Engineer: The surface this nanobody covers is mostly beta strand, with aromatic and aliphatic side chains among charged ones. It belongs to the Rho-binding antiterminator from Cytophagales.

The target: MYMTTSAYTPISCTFHGYLESWMKQQQACKIRYRQDDGSSVQVSSRIIDLFSWQGAEYLLMEKGQLIRLERLESVNDTSSLGLEI

The starting nanobody: QVQLVESGGGLVQAGGSLKVSCAASGRLEGYPLVAWFRQAPGKEREFVSGIFLSGRTEYADSVKGRFTISRDNTKNTVSLQMDSLKPEDTAVYYCAAVTNPEDEDDDDDLELYWGQGTQVTVSS

Folding the sequences together gives this model.
Amino acid sequence: MYMTTSAYTPISCTFHGYLESWMKQQQACKIRYRQDDGSSVQVSSRIIDLFSWQGAEYLLMEKGQLIRLERLESVNDTSSLGLEI
Amino acid sequence: QVQLVESGGGLVQAGGSLKVSCAASGRLEGYPLVAWFRQAPGKEREFVSGIFLSGRTEYADSVKGRFTISRDNTKNTVSLQMDSLKPEDTAVYYCAAVTNPEDEDDDDDLELYWGQGTQVTVSS
Repeated sequence: MYMTTSAYTPISCTFHGYLESWMKQQQACKIRYRQDDGSSVQVSSRIIDLFSWQGAEYLLMEKGQLIRLERLESVNDTSSLGLEI
Repeated sequence: QVQLVESGGGLVQAGGSLKVSCAASGRLEGYPLVAWFRQAPGKEREFVSGIFLSGRTEYADSVKGRFTISRDNTKNTVSLQMDSLKPEDTAVYYCAAVTNPEDEDDDDDLELYWGQGTQVTVSS
């Protein structure tokens, strides 16, 4: 199952499940995501929360980054599409 | 543009209490989350506490049971009551709010907006 936003962006149910598990474990995560300019960055941080707003879901990092889930590329070497990186 | 103004910081002895407050320019009903972060000298910024529009609250483990976040929609403020303060709580405390884009002409992501910070110093 894919998480959907106001524009279709596939995020696998498996990947979403990993995010929830890592958040509940308070695990420091290696989080790679796409910025507005198309470049990728990687941050090591715990996930504080996942929440939905107006058809999109967001990830809040302990360090204060706020990322729409469709921008995630991988967390802990697991692809956002559920493929191993 | 969102403006967030923190107040209430200061110097307090260990074991004491302090309340910091955050006044927002927009209505709190437009912010899915308002949160407090803190940054001590030489350390990375860290989450302290947040309150969601639903009323759900979250706390960092290091402050659970000592800090209480609350929201006053009439005054349009979010406050953090800090009890049993310890020297390790010394930091600049930042209010942050997640808000909708002002511009509704595309699929803009929510953004996290930051206040200027208020200093809390806990002496032993």

Analyst: Every structure and binding effect here comes from computation rather than measurement. Numbering runs sequentially along each chain, not by an antibody scheme.

Engineer: In the binder's CDR1, P32 rests against target W53. P32->Y: keep or toss?

Analyst: Keep; predicted binding improves. Tyrosine still meets W53, reaches target F51 and hydrogen-bonds to target D49. Its ring and hydroxyl probably suit this aromatic patch with an acidic edge, although binder F52 loses F51 and binder D61 loses a hydrogen bond to target Q26. This becomes the best design so far, the base for further replacements.

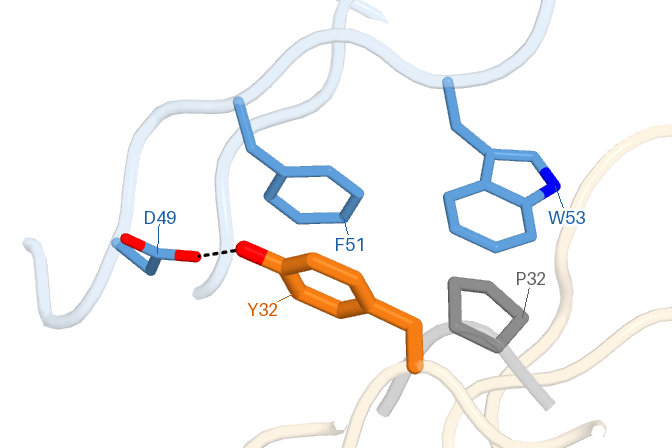
P32->Y with target D49, F51 and W53, showing the old side chain gray, the new one orange and target residues blue. The close-ups each come from a single predicted structure, whose polar contacts are dashed; the text follows the consensus of the predictions, so the two can differ.

Engineer: In CDR3, V98 grazes target F51 and L66, N100 grazes target W53, and L112 lies against target G64. Rate V98->I, N100->A and L112->M together: helps, hurts, or neutral?

Analyst: Helps, by prediction, so all three carry forward. I98 settles against target F51, L60 and L66, M112 adds L60, and A100 has no stable contact. Fuller hydrophobic coverage may explain it, but no single replacement can take the credit.

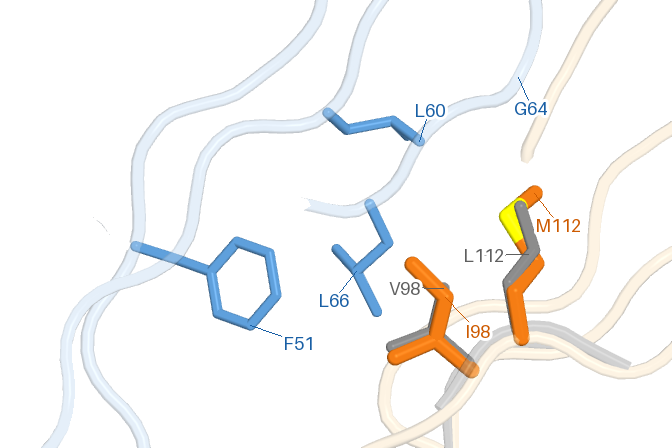
L112->M and V98->I with target F51, L60, G64 and L66.

Engineer: Binder L33 brushes target L60, while D108 in CDR3 has no lasting contact. How do L33->M and D108->P look for binding?

Analyst: Unremarkable, with predicted binding about the same, so neither is kept. M33 sits more fully against L60 while binder M112 loses it, perhaps an even trade.

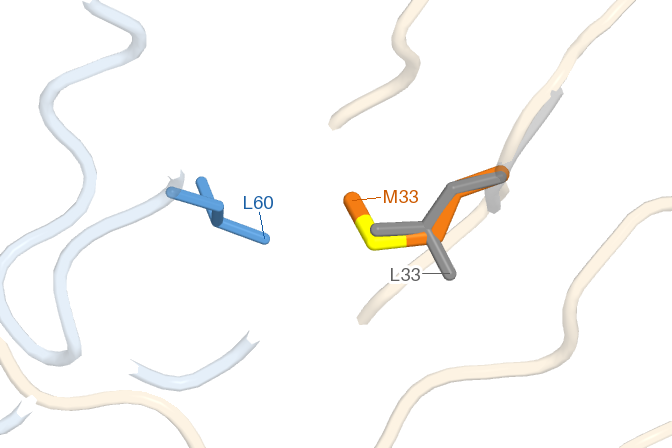
L33->M with target L60.

Engineer: R56 in CDR2 forms a salt bridge with target D49, and D109 in CDR3 forms one with target R68. R56->I with D109->F: keep or toss?

Analyst: Keep both; modelled binding improves despite losing those bridges. I56 has no stable contact, while F109 lies against target A56 and R68. An aromatic ring can stack on arginine, a plausible reason, though the two replacements are not separated.

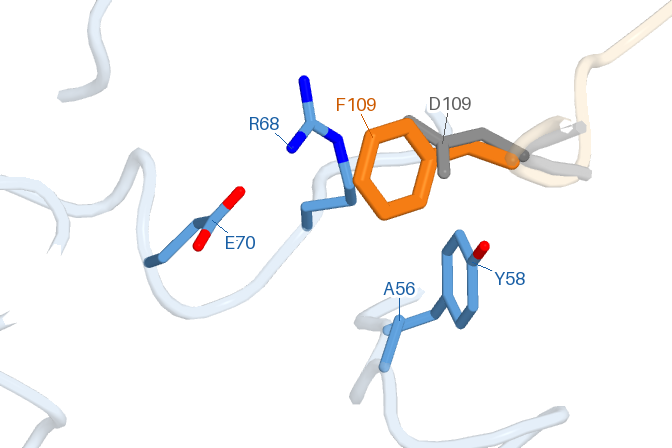
D109->F with target A56, Y58, R68 and E70.

Engineer: Back to binder L33, lightly touching target L60. Does L33->K help, hurt, or do neither?

Analyst: It hurts predicted binding, so leucine stays. Lysine makes a salt bridge with target D49, but binder E58 now sits near that same acid, and binder L53 loses target W53. Those costs may outweigh the bridge.

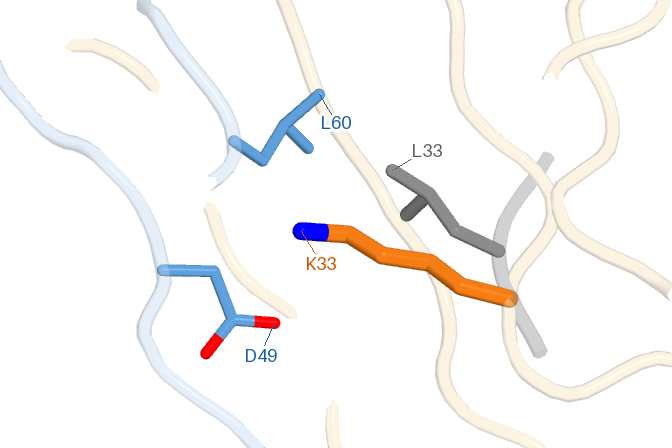
L33->K with target D49 and L60.

Engineer: Besides that light L33 contact, binder F52 meets target D49. Binder L110 nestles among target F51, W53 and Y58, with a backbone hydrogen bond to Y58. How do L33->I, F52->M and L110->V look?

Analyst: Very poor; predicted binding deteriorates sharply, and the mutant is dropped. All three keep their partners, but binder L53 loses target W53 and binder M112 loses target G64. Altered shapes may unsettle the wider fit.

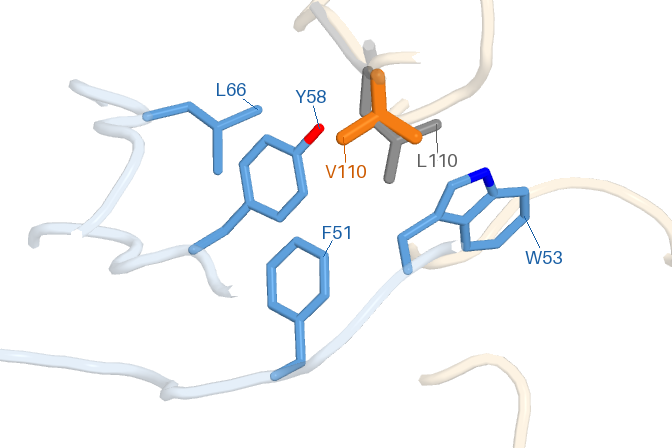
L110->V with target F51, W53, Y58 and L66.

Engineer: Take the same binder residues, facing target L60, D49 and the aromatic cluster respectively. L33->V, F52->V and L110->Y: keep or toss?

Analyst: Toss; computed binding is far worse. No reliable bound arrangement emerges, so contacts cannot explain it. Tyrosine might crowd the cluster, but either valine could also matter.

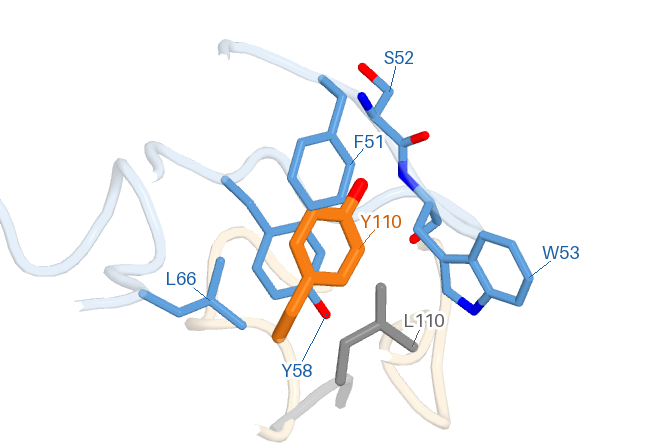
L110->Y, laid onto the earlier design's pose, with target F51, W53, Y58 and L66.

Engineer: Rate L110->G alone, replacing the leucine that sits among target F51, W53 and Y58.

Analyst: It hurts greatly in the prediction and is discarded. The binder cannot be placed with confidence. Glycine removes the side chain and loosens the backbone, so the loop probably loses a hydrophobic anchor.

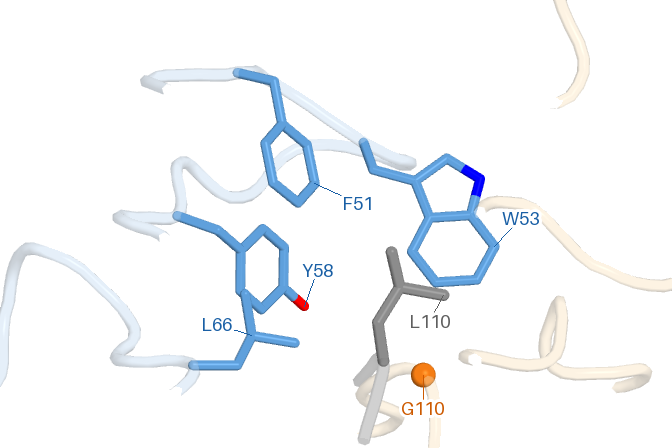
L110->G with target F51, W53, Y58 and L66.

Engineer: Binder Y32 engages target D49, F51 and W53, binder F52 also meets D49, and binder T99 has no regular partner. How do Y32->V, F52->A and T99->V look?

Analyst: Very poor, with a large predicted loss; none is kept. V32 only skims the aromatics and has no hydrogen bond to D49, while A52 and V99 make no stable contact. Shrinking two rings likely uncovers too much of this patch.

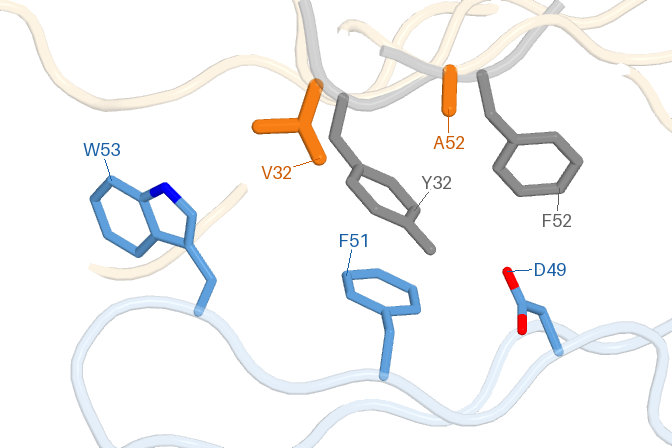
Y32->V and F52->A with target D49, F51 and W53.

Engineer: Binder Y32 and L110 share target F51 and W53, and binder F109 covers target A56 and R68. Y32->V, F109->Y and L110->V: keep or toss?

Analyst: Toss; expected binding worsens greatly. V32 keeps the aromatics but loses the bond to target D49, V110 loses F51, and Y109 only grazes target Y58 and R68. These losses may add up.

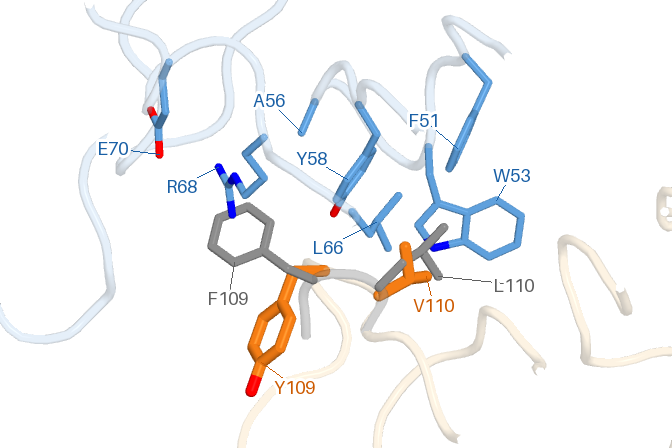
L110->V and F109->Y with target F51, W53, A56, Y58 and R68.

Engineer: In CDR2, F52 touches target D49 and L53 touches target W53, while binder L110 occupies the aromatic cluster. Rate F52->N, L53->F and L110->I.

Analyst: They hurt predicted binding badly and are dropped. N52 lets go of D49, whereas F53 and I110 keep the same partners. The missing ring at 52 or isoleucine's branching could be responsible; the contacts don't settle it.

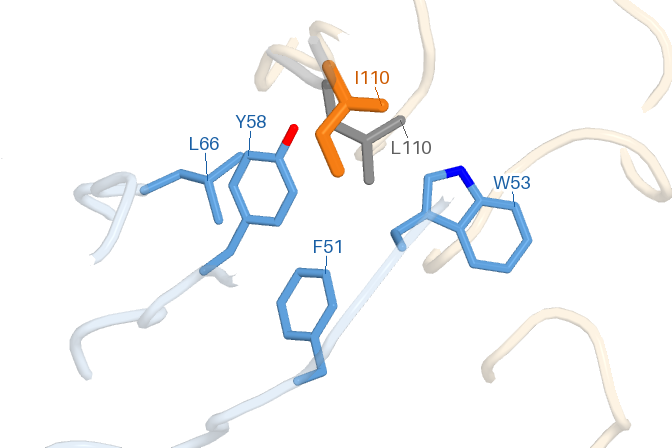
L110->I with target F51, W53, Y58 and L66.

Engineer: Binder Y31 and D105 have no persistent contacts, and F109 lies on target A56 and R68. How do Y31->I, D105->Y and F109->V look?

Analyst: Poor; modelled binding deteriorates, so the best design so far stands. I31 and Y105 gain no stable partner, and V109 just brushes target Y58 and R68. Valine may lack the reach, though the other replacements could act indirectly.

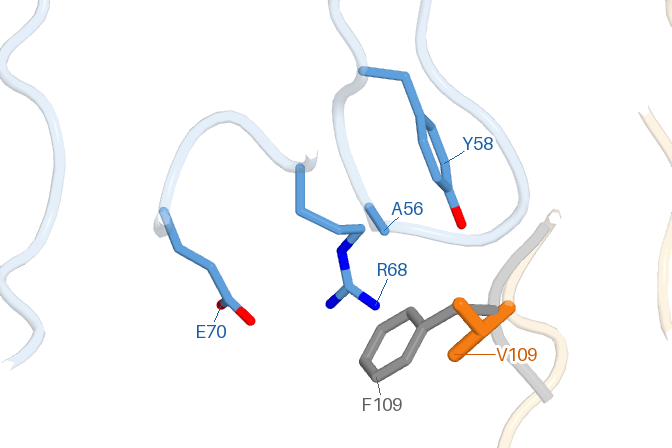
F109->V with target A56, Y58, R68 and E70.

Engineer: Binder Y32 hydrogen-bonds to target D49 and leans on target F51 and W53. Y32->T alone: keep or toss?

Analyst: Toss; predicted binding falls steeply. Threonine retains only F51, and binder L53 also loses W53. A hydroxyl apparently isn't enough without the ring's length and surface.

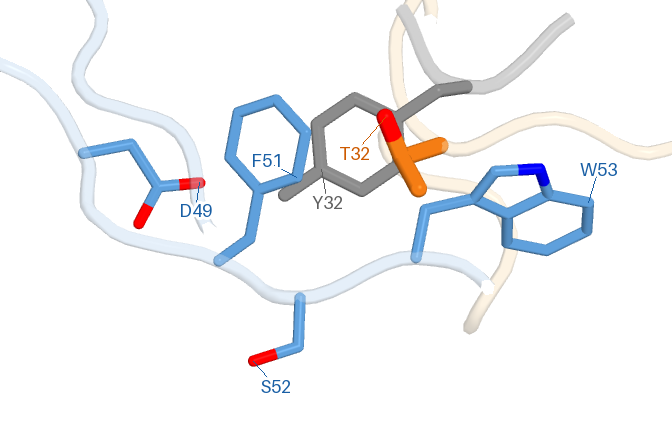
Y32->T with target D49, F51, S52 and W53.

Engineer: Binder F52 meets target D49. Binder I98 and M112 cover target L60 and L66, with M112 also on target G64. Rate F52->Y, I98->M and M112->Y.

Analyst: They hurt severely, by prediction, and are not retained. There is no trustworthy placement to read contacts from. Crowding is possible, but I can't assign it to one position.

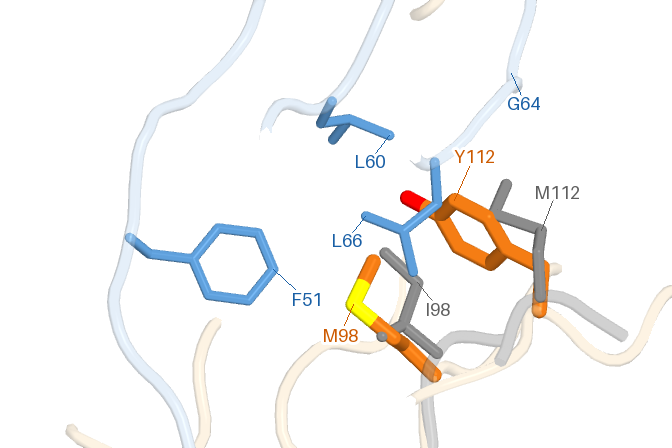
M112->Y and I98->M with target F51, L60, G64 and L66.

Engineer: Binder L33 skims target L60, and binder F109 rests on target A56 and R68. How do L33->R and F109->K look?

Analyst: Very poor; computed binding is much weaker, so both go. R33 bridges to target D49, but binder F52 and L53 lose their contacts. K109 stays against R68 and comes near target R71, so repulsion probably adds to the disturbance.

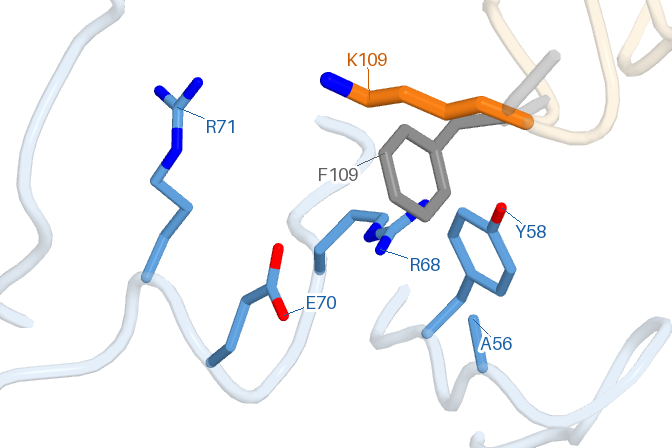
F109->K with target A56, Y58, R68, E70 and R71.

Engineer: Binder L110 is tucked against target F51, W53 and Y58. L110->R: keep or toss?

Analyst: Toss; predicted binding worsens drastically. The bound position is too uncertain to describe, but a long, charged side chain presumably fits badly where leucine sits.

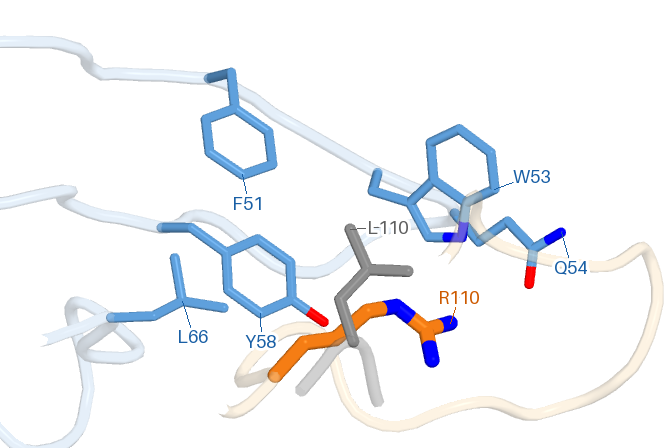
L110->R, laid onto the earlier design's pose, with target F51, W53, Q54, Y58 and L66.

Engineer: Which design comes out best overall?

Analyst: The one carrying P32->Y, R56->I, V98->I, N100->A, D109->F and L112->M. It is predicted to bind far better than the start, with a confidently modelled interface.

Its sequence: QVQLVESGGGLVQAGGSLKVSCAASGRLEGYYLVAWFRQAPGKEREFVSGIFLSGITEYADSVKGRFTISRDNTKNTVSLQMDSLKPEDTAVYYCAAITAPEDEDDDDFLEMYWGQGTQVTVSS

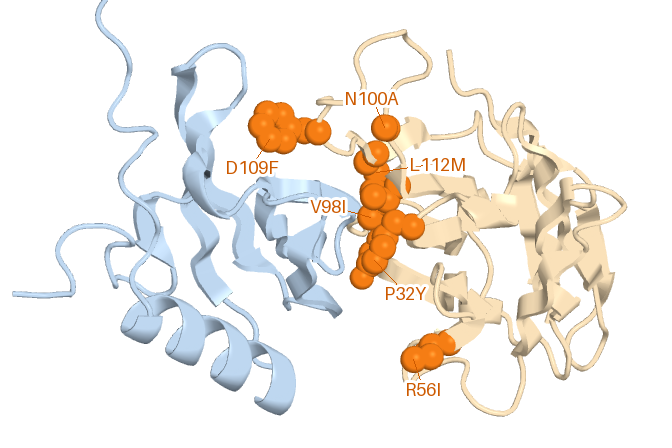
The whole final complex, with the target pale blue, the binder pale orange and side chains that differ from the start as orange spheres.

Engineer: What does this target want from a binder?

Analyst: The predictions favor tyrosine at binder position 32, spanning target D49, F51 and W53, and leucine at 110, among target F51, W53 and Y58. Single replacements support both.

With less certainty, because the replacements come in groups, they favor phenylalanine at 109 against target A56 and R68, isoleucine at 98 and methionine at 112 over target L60 and L66, and retaining binder F52 and L53. The unchanged framework also takes part: F37, E44, R45, F47 and W114 meet the target stretch from E62 to G64.

They argue against small residues at 32, glycine or arginine at 110, and positive charge at 33 or, more tentatively, 109. Even valine and isoleucine at 110 appear only in mutants predicted to be far worse. Overall, the predictions favor closely fitted aromatic and aliphatic side chains over added salt bridges.